Client: My target is 4a-hydroxytetrahydrobiopterin dehydratase from Paracoccaceae: MTAVCLPCSEATPRLVPDDCRARMGGLHSDWVLDPAATCITRSFAFKGFAKPVQLANLCAWYAEKSGHHPDIAFGWGYARVTYTTHEIGGLSEVDFATAEGLDRLLA

The starting binder is an antibody Fv: VH: QVQLKQSGPGLVQPSQSLSITCTVSGFSLTRSSIHWVRQSPGKGLEWLGVIQMAGFKEYNTPFTSRLSINKDNSKSQVFFKMNSLQSNDTAIYYCARTSPSGLHLIDYWGQGTLVTVSA VL: DILLTQSPVILSVSPGERVSFSCRASQSVGGLVHWYQQRTNGSPRLLIKYTKYLDSGIPSRFSGSGSGTDFTLSINSVESEDIADYYCQQSYQFPLTFGAGTKLELK

Predicted starting complex, target first:
């Protein structure tokens, strides 16, 4: 009797660390890959609070339009945007494509 | 079991409007986007637009003036409307799902609706 | 718009032969190329996602490769059930675009 395992691979494939490192070359130089290759983060420095809030709102709007959502942190003088694919505990092609799109939006 | 079932038909006179209802099951419209794609002998597969889970819409540029995509999450229905059809709009029209975790990866397609615009 | 150019238009092969389908993008799309099979009177069926990953239930005789602008779908030993049209599609940016297809037929 042969058991049939139904496929459940709706998840986006996880990139191995070497592929993540290779993809970094297509991004703005301020993006940083964590040592475990689980996320990418871009940090912004500003004067005051208004521009961090404006950046956070822009990133939120872009996340809704693109369908892929970052973690956004901001405060006086700074904002940080982090992409990861939570379902797989790491990075996928979607993270890099979305980060490239944000770079174009901000250019 | 993911399904997308499209209403037919079929025959449309020139300058009339096309309406197709895509009824989905096995997933929620609040967690997946629905794309519309048509297929014709002259142009092959052509992406028309998308309605995203949060309700954002994007239309392919040639169709922005005559295409409207809407949905009713509680009825699991997506509504496609295209105005001012001409003979070169004759095609098979598909609704299709984006994988829940894949950005714009289309993983399931409806059965298609053949639309013929009479001359 | 990103143009996807598929070649050749028609592949005529004998059963058991290896075949390759070419897809070239007009700009880099990273790894965000997907391949679909469409049999006569059928809807498109997802075969390969993210360049090289088989969708669930797809036979291992199918494989994908490439990066950036040049992508290949291969069948290492063609079977009669593989007679269909094959399309590549990019999901890197809107509008989503498809290649014009390659028809696989038996000699």
């Amino acid at each position: 009797m042969t058991a049939v395992c139904l496929p459940c691979s709706e998840a986006t494939p996880r990139l191995v660390p070497d592929d993540c490192r290779a993809r970094m070359g297509g991004l703005h130089s301020d993006w940083v890959l964590d040592p475990a290759a689980t996320c990418i983060t871009r940090s912004f420095a500003f004067k005051g609070f208004a521009k961090p809030v404006q950046l956070a709102n822009l990133c939120a709007w872009y996340a809704e339009k693109s369908g892929h959502h970052p973690d956004i942190a901001f405060g006086w003088g700074y904002a940080r945007v982090t992409y990861t694919t939570h379902e797989i505990g790491g990075l996928s092609e979607v993270d890099f494509a979305t980060a490239e799109g944000l770079d174009r939006l901000l250019a | 079991q993911v399904q997308l079932k499209q209403s037919g038909p079929g025959l449309v006179q020139p300058s009339q409007s096309l309406s197709i209802t895509c009824t989905v099951s096995g997933f929620s419209l609040t967690r997946s986007s629905i794309h519309w794609v048509r297929q014709s002998p002259g142009k092959g597969l052509e992406w028309l637009g998308v309605i995203q889970m949060a309700g954002f819409k994007e239309y392919n540029t040639p169709f922005t003036s005559r295409l409207s995509i809407n949905k009713d999450n509680s009825k699991s229905q997506v509504f496609f409307k295209m105005n001012s059809l001409q003979s070169n709009d004759t095609a098979i029209y598909y609704c299709a799902r984006t994988s829940p975790s894949g950005l714009h990866l289309i993983d399931y397609w409806g059965q298609g609706t053949l639309v013929t615009v009479s001359a | 718009d990103i143009l996807l150019t598929q070649s050749p238009v028609i592949l005529s092969v004998s059963p058991g032969e290896r075949v390759s389908f070419s897809c070239r993008a007009s700009q880099s799309v990273g790894g965000l190329v997907h391949w679909y099979q469409q049999r006569t009177n059928g809807s498109p069926r997802l075969l390969i996602k993210y360049t090289k990953y088989l969708d669930s239930g797809i036979p291992s005789r199918f494989s994908g490769s490439g990066s950036g602008t040049d992508f290949t779908l291969s069948i290492n030993s063609v079977e009669s059930e593989d007679i269909a049209d094959y399309y590549c599609q990019q999901s890197y940016q809107f509008p989503l675009t498809f290649g014009a297809g390659t028809k696989l037929e038996l000699k």

What is the site like?

Consultant: It is largely helical and rich in charges, covering Ser9 to Pro13, parts of Trp61 to His68, and a helix face from Glu93 to Arg104. Target residues have no prefix, while H: and L: mark the binder's heavy and light chains, each numbered sequentially. Every structure and effect on binding here is computed by a predictive model rather than measured.

Client: What happens with L:Y53W and L:Y92W?

Consultant: L:Tyr53 in CDR-L2 rests on Pro13, while L:Tyr92 in CDR-L3 lies against Ala97 and Glu100 and hydrogen-bonds to Glu100 and Arg104. The mutant ranks far lower than the start, which remains our template, the best design so far. No reliable pose emerges. Tryptophan's bulk and lack of a hydroxyl may matter, but neither edit can be blamed alone.

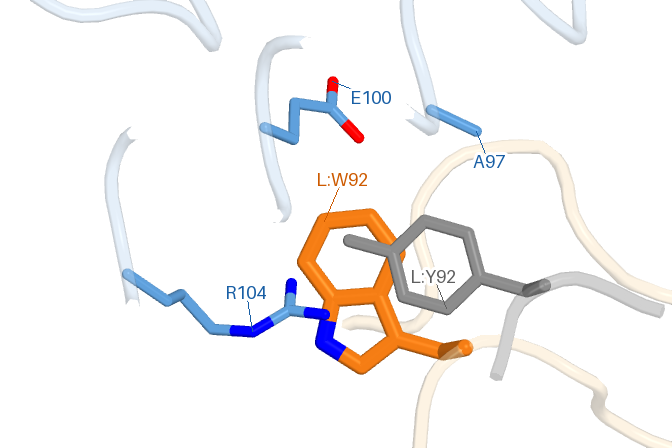
L:Y92W beside Ala97, Glu100 and Arg104, with the old side chain gray, the new one orange and target residues blue. Each close-up shows one of several predicted models, with close polar atoms joined by dashes; the description keeps to bonds found in a majority of the models.

Client: And H:S101H with L:K52N?

Consultant: H:Ser101 in CDR-H3 hydrogen-bonds to the backbone of Glu10 and Thr12; L:Lys52 in CDR-L2 has no consistent contact. Predicted affinity is lower, so the template stays. The mutant's placement is uncertain, but histidine may be too large to approach that backbone as serine does.

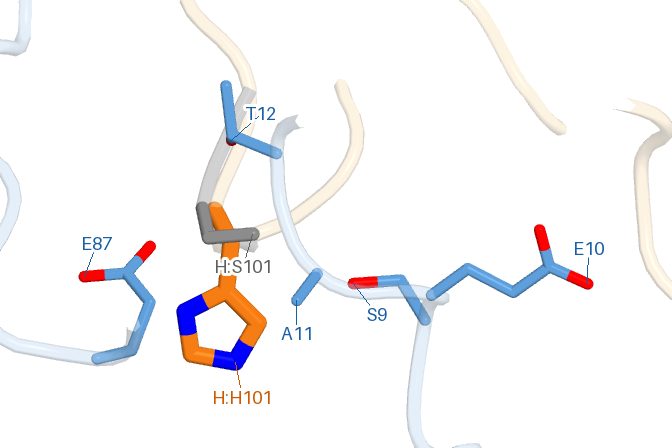
H:S101H with Ser9 to Thr12 and Glu87.

Client: What about H:P100K with L:F94Y?

Consultant: Neither H:Pro100 in CDR-H3 nor L:Phe94 in CDR-L3 touches the target consistently. This mutant is predicted to bind more tightly, and both edits enter the template. H:Lys100 grazes Glu87, L:Tyr94 brushes Lys65 and Ser66, and H:His104 now rests against Val94. A positive charge near glutamate or a hydroxyl near polar residues could each contribute.

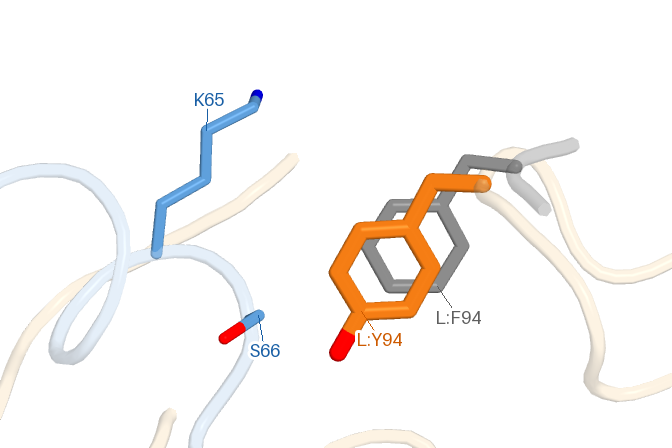
L:F94Y beside Lys65 and Ser66.

Client: How about L:S56A with L:Y94F?

Consultant: L:Ser56 in CDR-L2 has no regular partner, and L:Tyr94 lightly touches Lys65 and Ser66. The pair is expected to hurt and is not kept. L:Ala56 grazes Ser9, L:Phe94 brushes only Lys65, and the pose shifts. L:Leu32 gains contact with Ala97, but H:His104 leaves Val94 and L:Gln93 loses a hydrogen bond to Arg104. This suggests the tyrosine hydroxyl is useful, without isolating it.

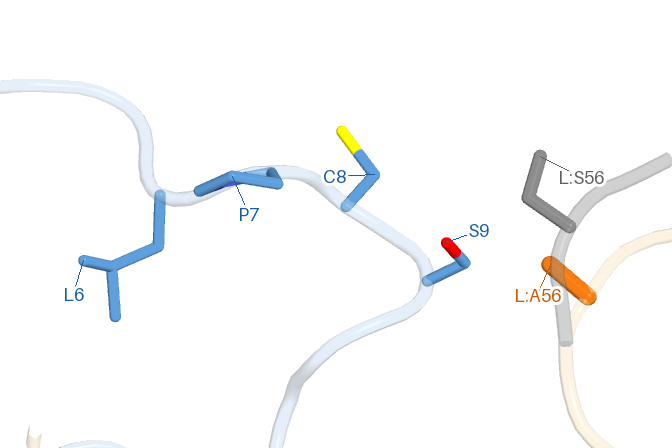
L:S56A near Leu6, Pro7, Cys8 and Ser9.

Client: What do H:F56T and H:L103W do?

Consultant: H:Phe56 in CDR-H2 lies against Glu64, and H:Leu103 in CDR-H3 just reaches Val94. Predicted affinity is far lower, and the template is unchanged. With no dependable pose, I can only suggest that threonine gives up aromatic surface or tryptophan crowds the interface.

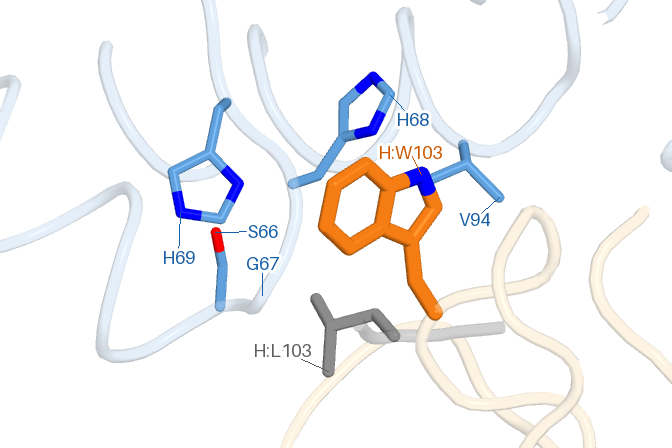
H:L103W laid onto the template's pose, near Ser66 to His69 and Val94.

Client: And L:G30A alone?

Consultant: L:Gly30 in CDR-L1 makes glancing contact with Arg23 and Glu93. The mutant is predicted to bind far more weakly, so glycine stays. The complex cannot be modelled with confidence. Since only a methyl group is added, space may be tight, or the loop may need backbone angles that favor glycine.

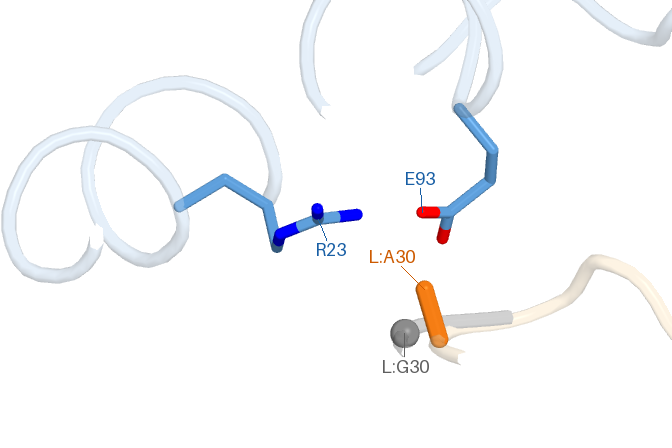
L:G30A beside Arg23 and Glu93.

Client: What about L:G30Q?

Consultant: This replaces the same glycine, at the edge of Arg23 and Glu93, with a longer, polar residue. It ranks far lower and is dropped. No clear binding mode appears, so hydrogen-bonding capacity apparently cannot make up for glycine's small size or flexibility.

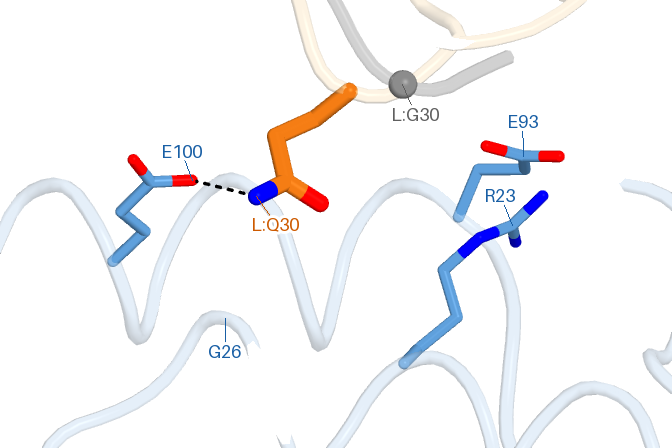
L:G30Q with Arg23, Gly26, Glu93 and Glu100.

Client: How does L:L32R with L:Y50D fare?

Consultant: L:Leu32 in CDR-L1 leans on Glu93, and L:Tyr50 in CDR-L2 covers Thr12 and Pro13. Together the edits are expected to hurt greatly, and neither is kept. The new contacts are uncertain. Both edits put charges where uncharged side chains fit against the target, and shielding those charges from water may be costly.

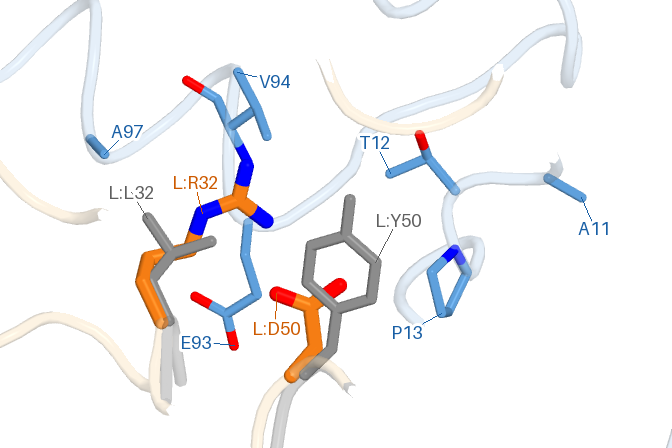
L:L32R and L:Y50D laid onto the template's pose, near Thr12, Pro13, Glu93 and Val94.

Client: And L:G30D with L:G31N?

Consultant: L:Gly30 skims Arg23 and Glu93, while the backbone of L:Gly31 hydrogen-bonds to Glu93. Predicted affinity is much lower, so both glycines remain. There is no trustworthy pose. Losing L:Gly30 could be enough, as with alanine and glutamine, and aspartate might also repel Glu93.

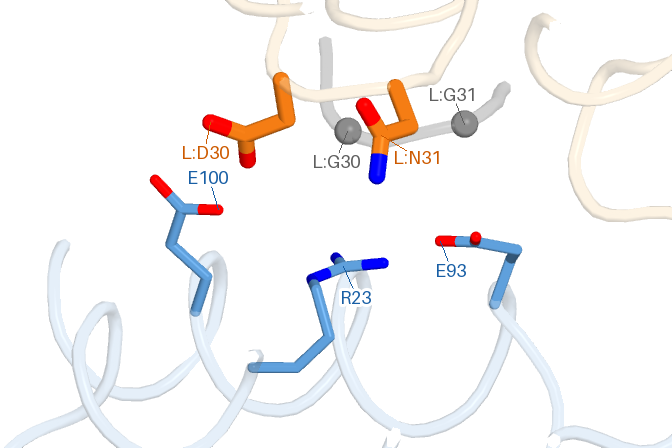
L:G30D and L:G31N near Arg23, Glu93 and Glu100.

Client: What about H:I34L with L:K49H?

Consultant: H:Ile34 in CDR-H1 has no lasting target contact, and the framework residue L:Lys49 hydrogen-bonds to the backbone of Ser9. The mutant ranks higher and becomes the template. Neither new residue holds a contact, but H:Ser101 and H:Leu103 gain backbone hydrogen bonds to Thr12. CDR-H3 may settle differently, though the contacts do not show which edit is responsible.

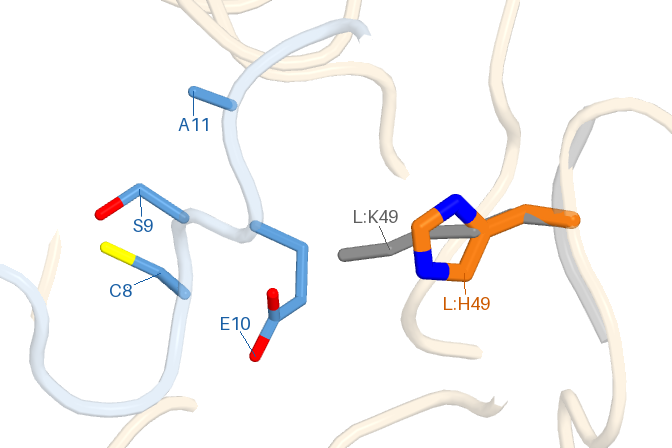
L:K49H beside Cys8, Ser9, Glu10 and Ala11.

Client: What comes of H:L103S with L:G31K?

Consultant: H:Leu103 now nestles against His68 and Val94 and bonds to Thr12 through its backbone; L:Gly31 has its backbone bond to Glu93. This mutant is predicted to bind much more weakly and is set aside. Its pose is unresolved. Serine may leave a gap beside Val94, or lysine may distort CDR-L1.

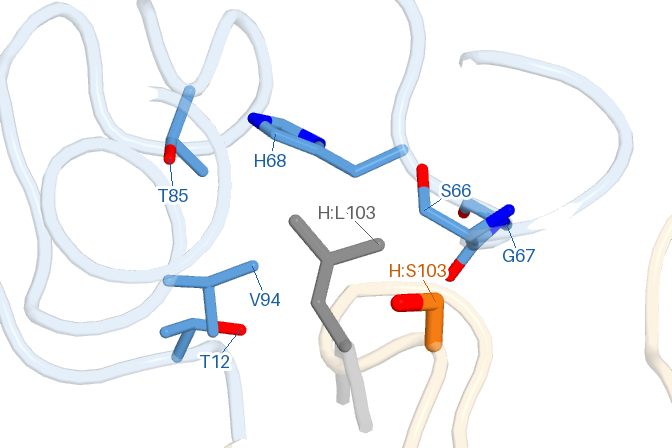
H:L103S laid onto the template's pose, near Thr12, His68, Thr85 and Val94.

Client: And L:D55E?

Consultant: L:Asp55 in CDR-L2 has no stable contact with the target. The edit is expected to hurt badly, so aspartate stays. No convincing pose is found, and the contacts do not explain why. Perhaps the shorter side chain supports the antibody's own loop structure.

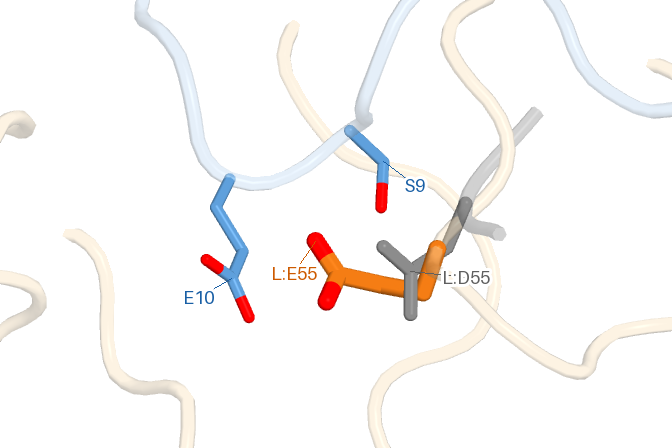
L:D55E with Ser9 and Glu10.

Client: What does H:G102R do?

Consultant: H:Gly102 in CDR-H3 only brushes Glu10 and Thr12. Predicted affinity is higher, and the edit joins the template. H:Arg102 hydrogen-bonds to the backbone of Ser9 and lies along Glu10 and Ala11. These contacts seem to outweigh the loss of two present in the previous template: a salt bridge from H:Lys100 to Glu87 and a hydrogen bond from L:Tyr50 to Thr12.

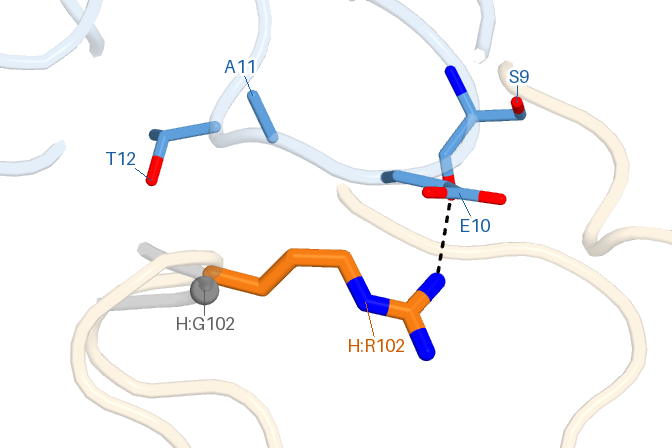
H:G102R beside Ser9, Glu10, Ala11 and Thr12.

Client: How about H:F56W with L:H49K?

Consultant: H:Phe56 now sits against Trp61, Glu64 and Lys65, while L:His49 has no regular target partner. The mutant ranks about the same, so the template stands. H:Trp56 covers the same three residues, and L:Lys49 regains its bond to the Ser9 backbone. That bond seems to add little, unless the edits offset each other.

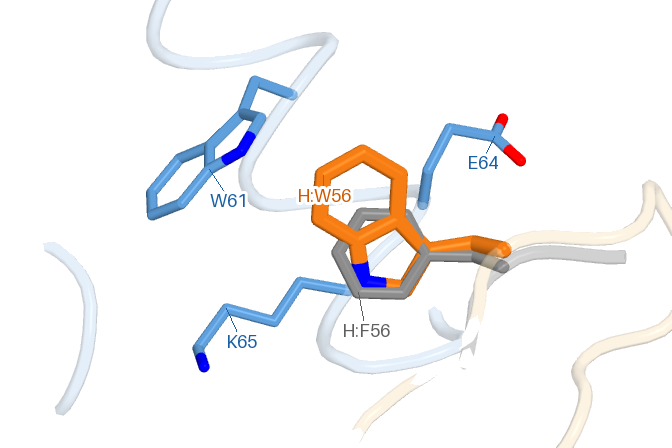
H:F56W beside Trp61, Glu64 and Lys65.

Client: And H:F56W with H:S99A?

Consultant: H:Phe56 has those same three partners. H:Ser99 in CDR-H3, which bonds to the Glu10 backbone in the starting design, no longer holds a contact. Predicted affinity is essentially unchanged, and neither edit is adopted. Tryptophan again covers the same patch, and H:Ala99 has no consistent partner, suggesting that either ring serves and the serine hydroxyl is dispensable.

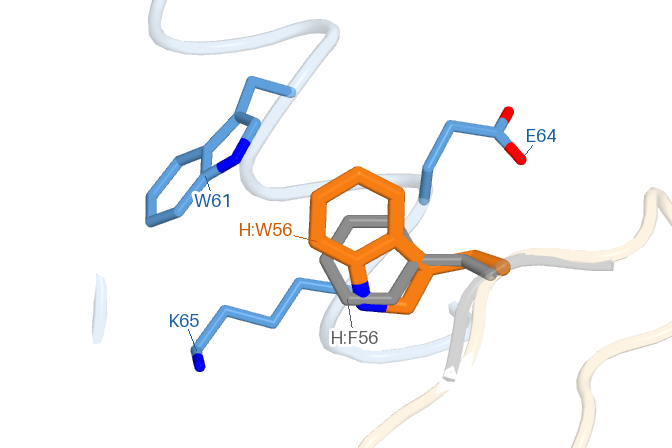
H:F56W with Trp61, Glu64 and Lys65 alongside.

Client: Which design is best overall?

Consultant: The one carrying H:I34L, H:P100K, H:G102R, L:K49H and L:F94Y. It ranks far higher than the start and has a confidently predicted interface. Its sequence is: VH: QVQLKQSGPGLVQPSQSLSITCTVSGFSLTRSSLHWVRQSPGKGLEWLGVIQMAGFKEYNTPFTSRLSINKDNSKSQVFFKMNSLQSNDTAIYYCARTSKSRLHLIDYWGQGTLVTVSA VL: DILLTQSPVILSVSPGERVSFSCRASQSVGGLVHWYQQRTNGSPRLLIHYTKYLDSGIPSRFSGSGSGTDFTLSINSVESEDIADYYCQQSYQYPLTFGAGTKLELK

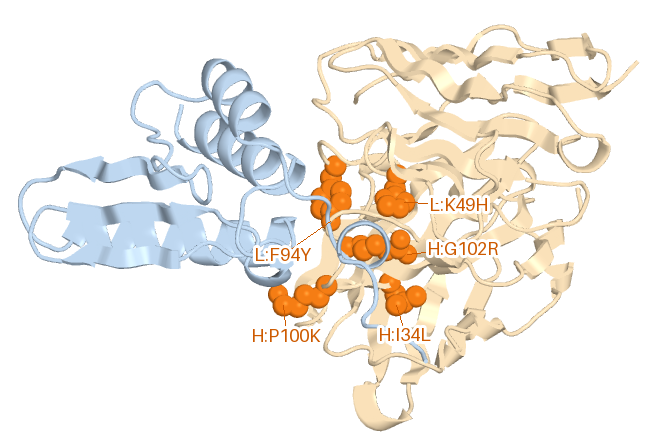
The final complex, with the target pale blue, the binder pale orange and side chains that differ from the start as orange spheres.

Client: So what does this target want from a binder?

Consultant: The predictions favor a CDR-H3 that follows the target backbone from Ser9 to Thr12, with a small, polar H:Ser101 and a long H:Arg102, the only gain traced to a single edit. Next to them, a medium-sized hydrophobic H:Leu103 meets His68 and Val94, and H:His104 bonds to the Ser66 backbone.

They also favor aromatic rings around that center: phenylalanine or tryptophan at H:56 against Trp61, Glu64 and Lys65, L:Tyr50 and L:Tyr53 on Pro13, and L:Tyr92 bonding to Glu100 and Arg104. L:Leu32 covers Glu93 and Val94, while salt bridges join H:Arg31 to Glu87 and H:Glu58 to Lys65.

The clearest things to avoid are a side chain at L:Gly30 and lengthening L:Asp55, although neither residue makes much contact. Paired edits also argue, less directly, against resizing H:Ser101 or H:Leu103, replacing L:Gly31, putting charges at L:Leu32 and L:Tyr50, or enlarging L:Tyr53 and L:Tyr92.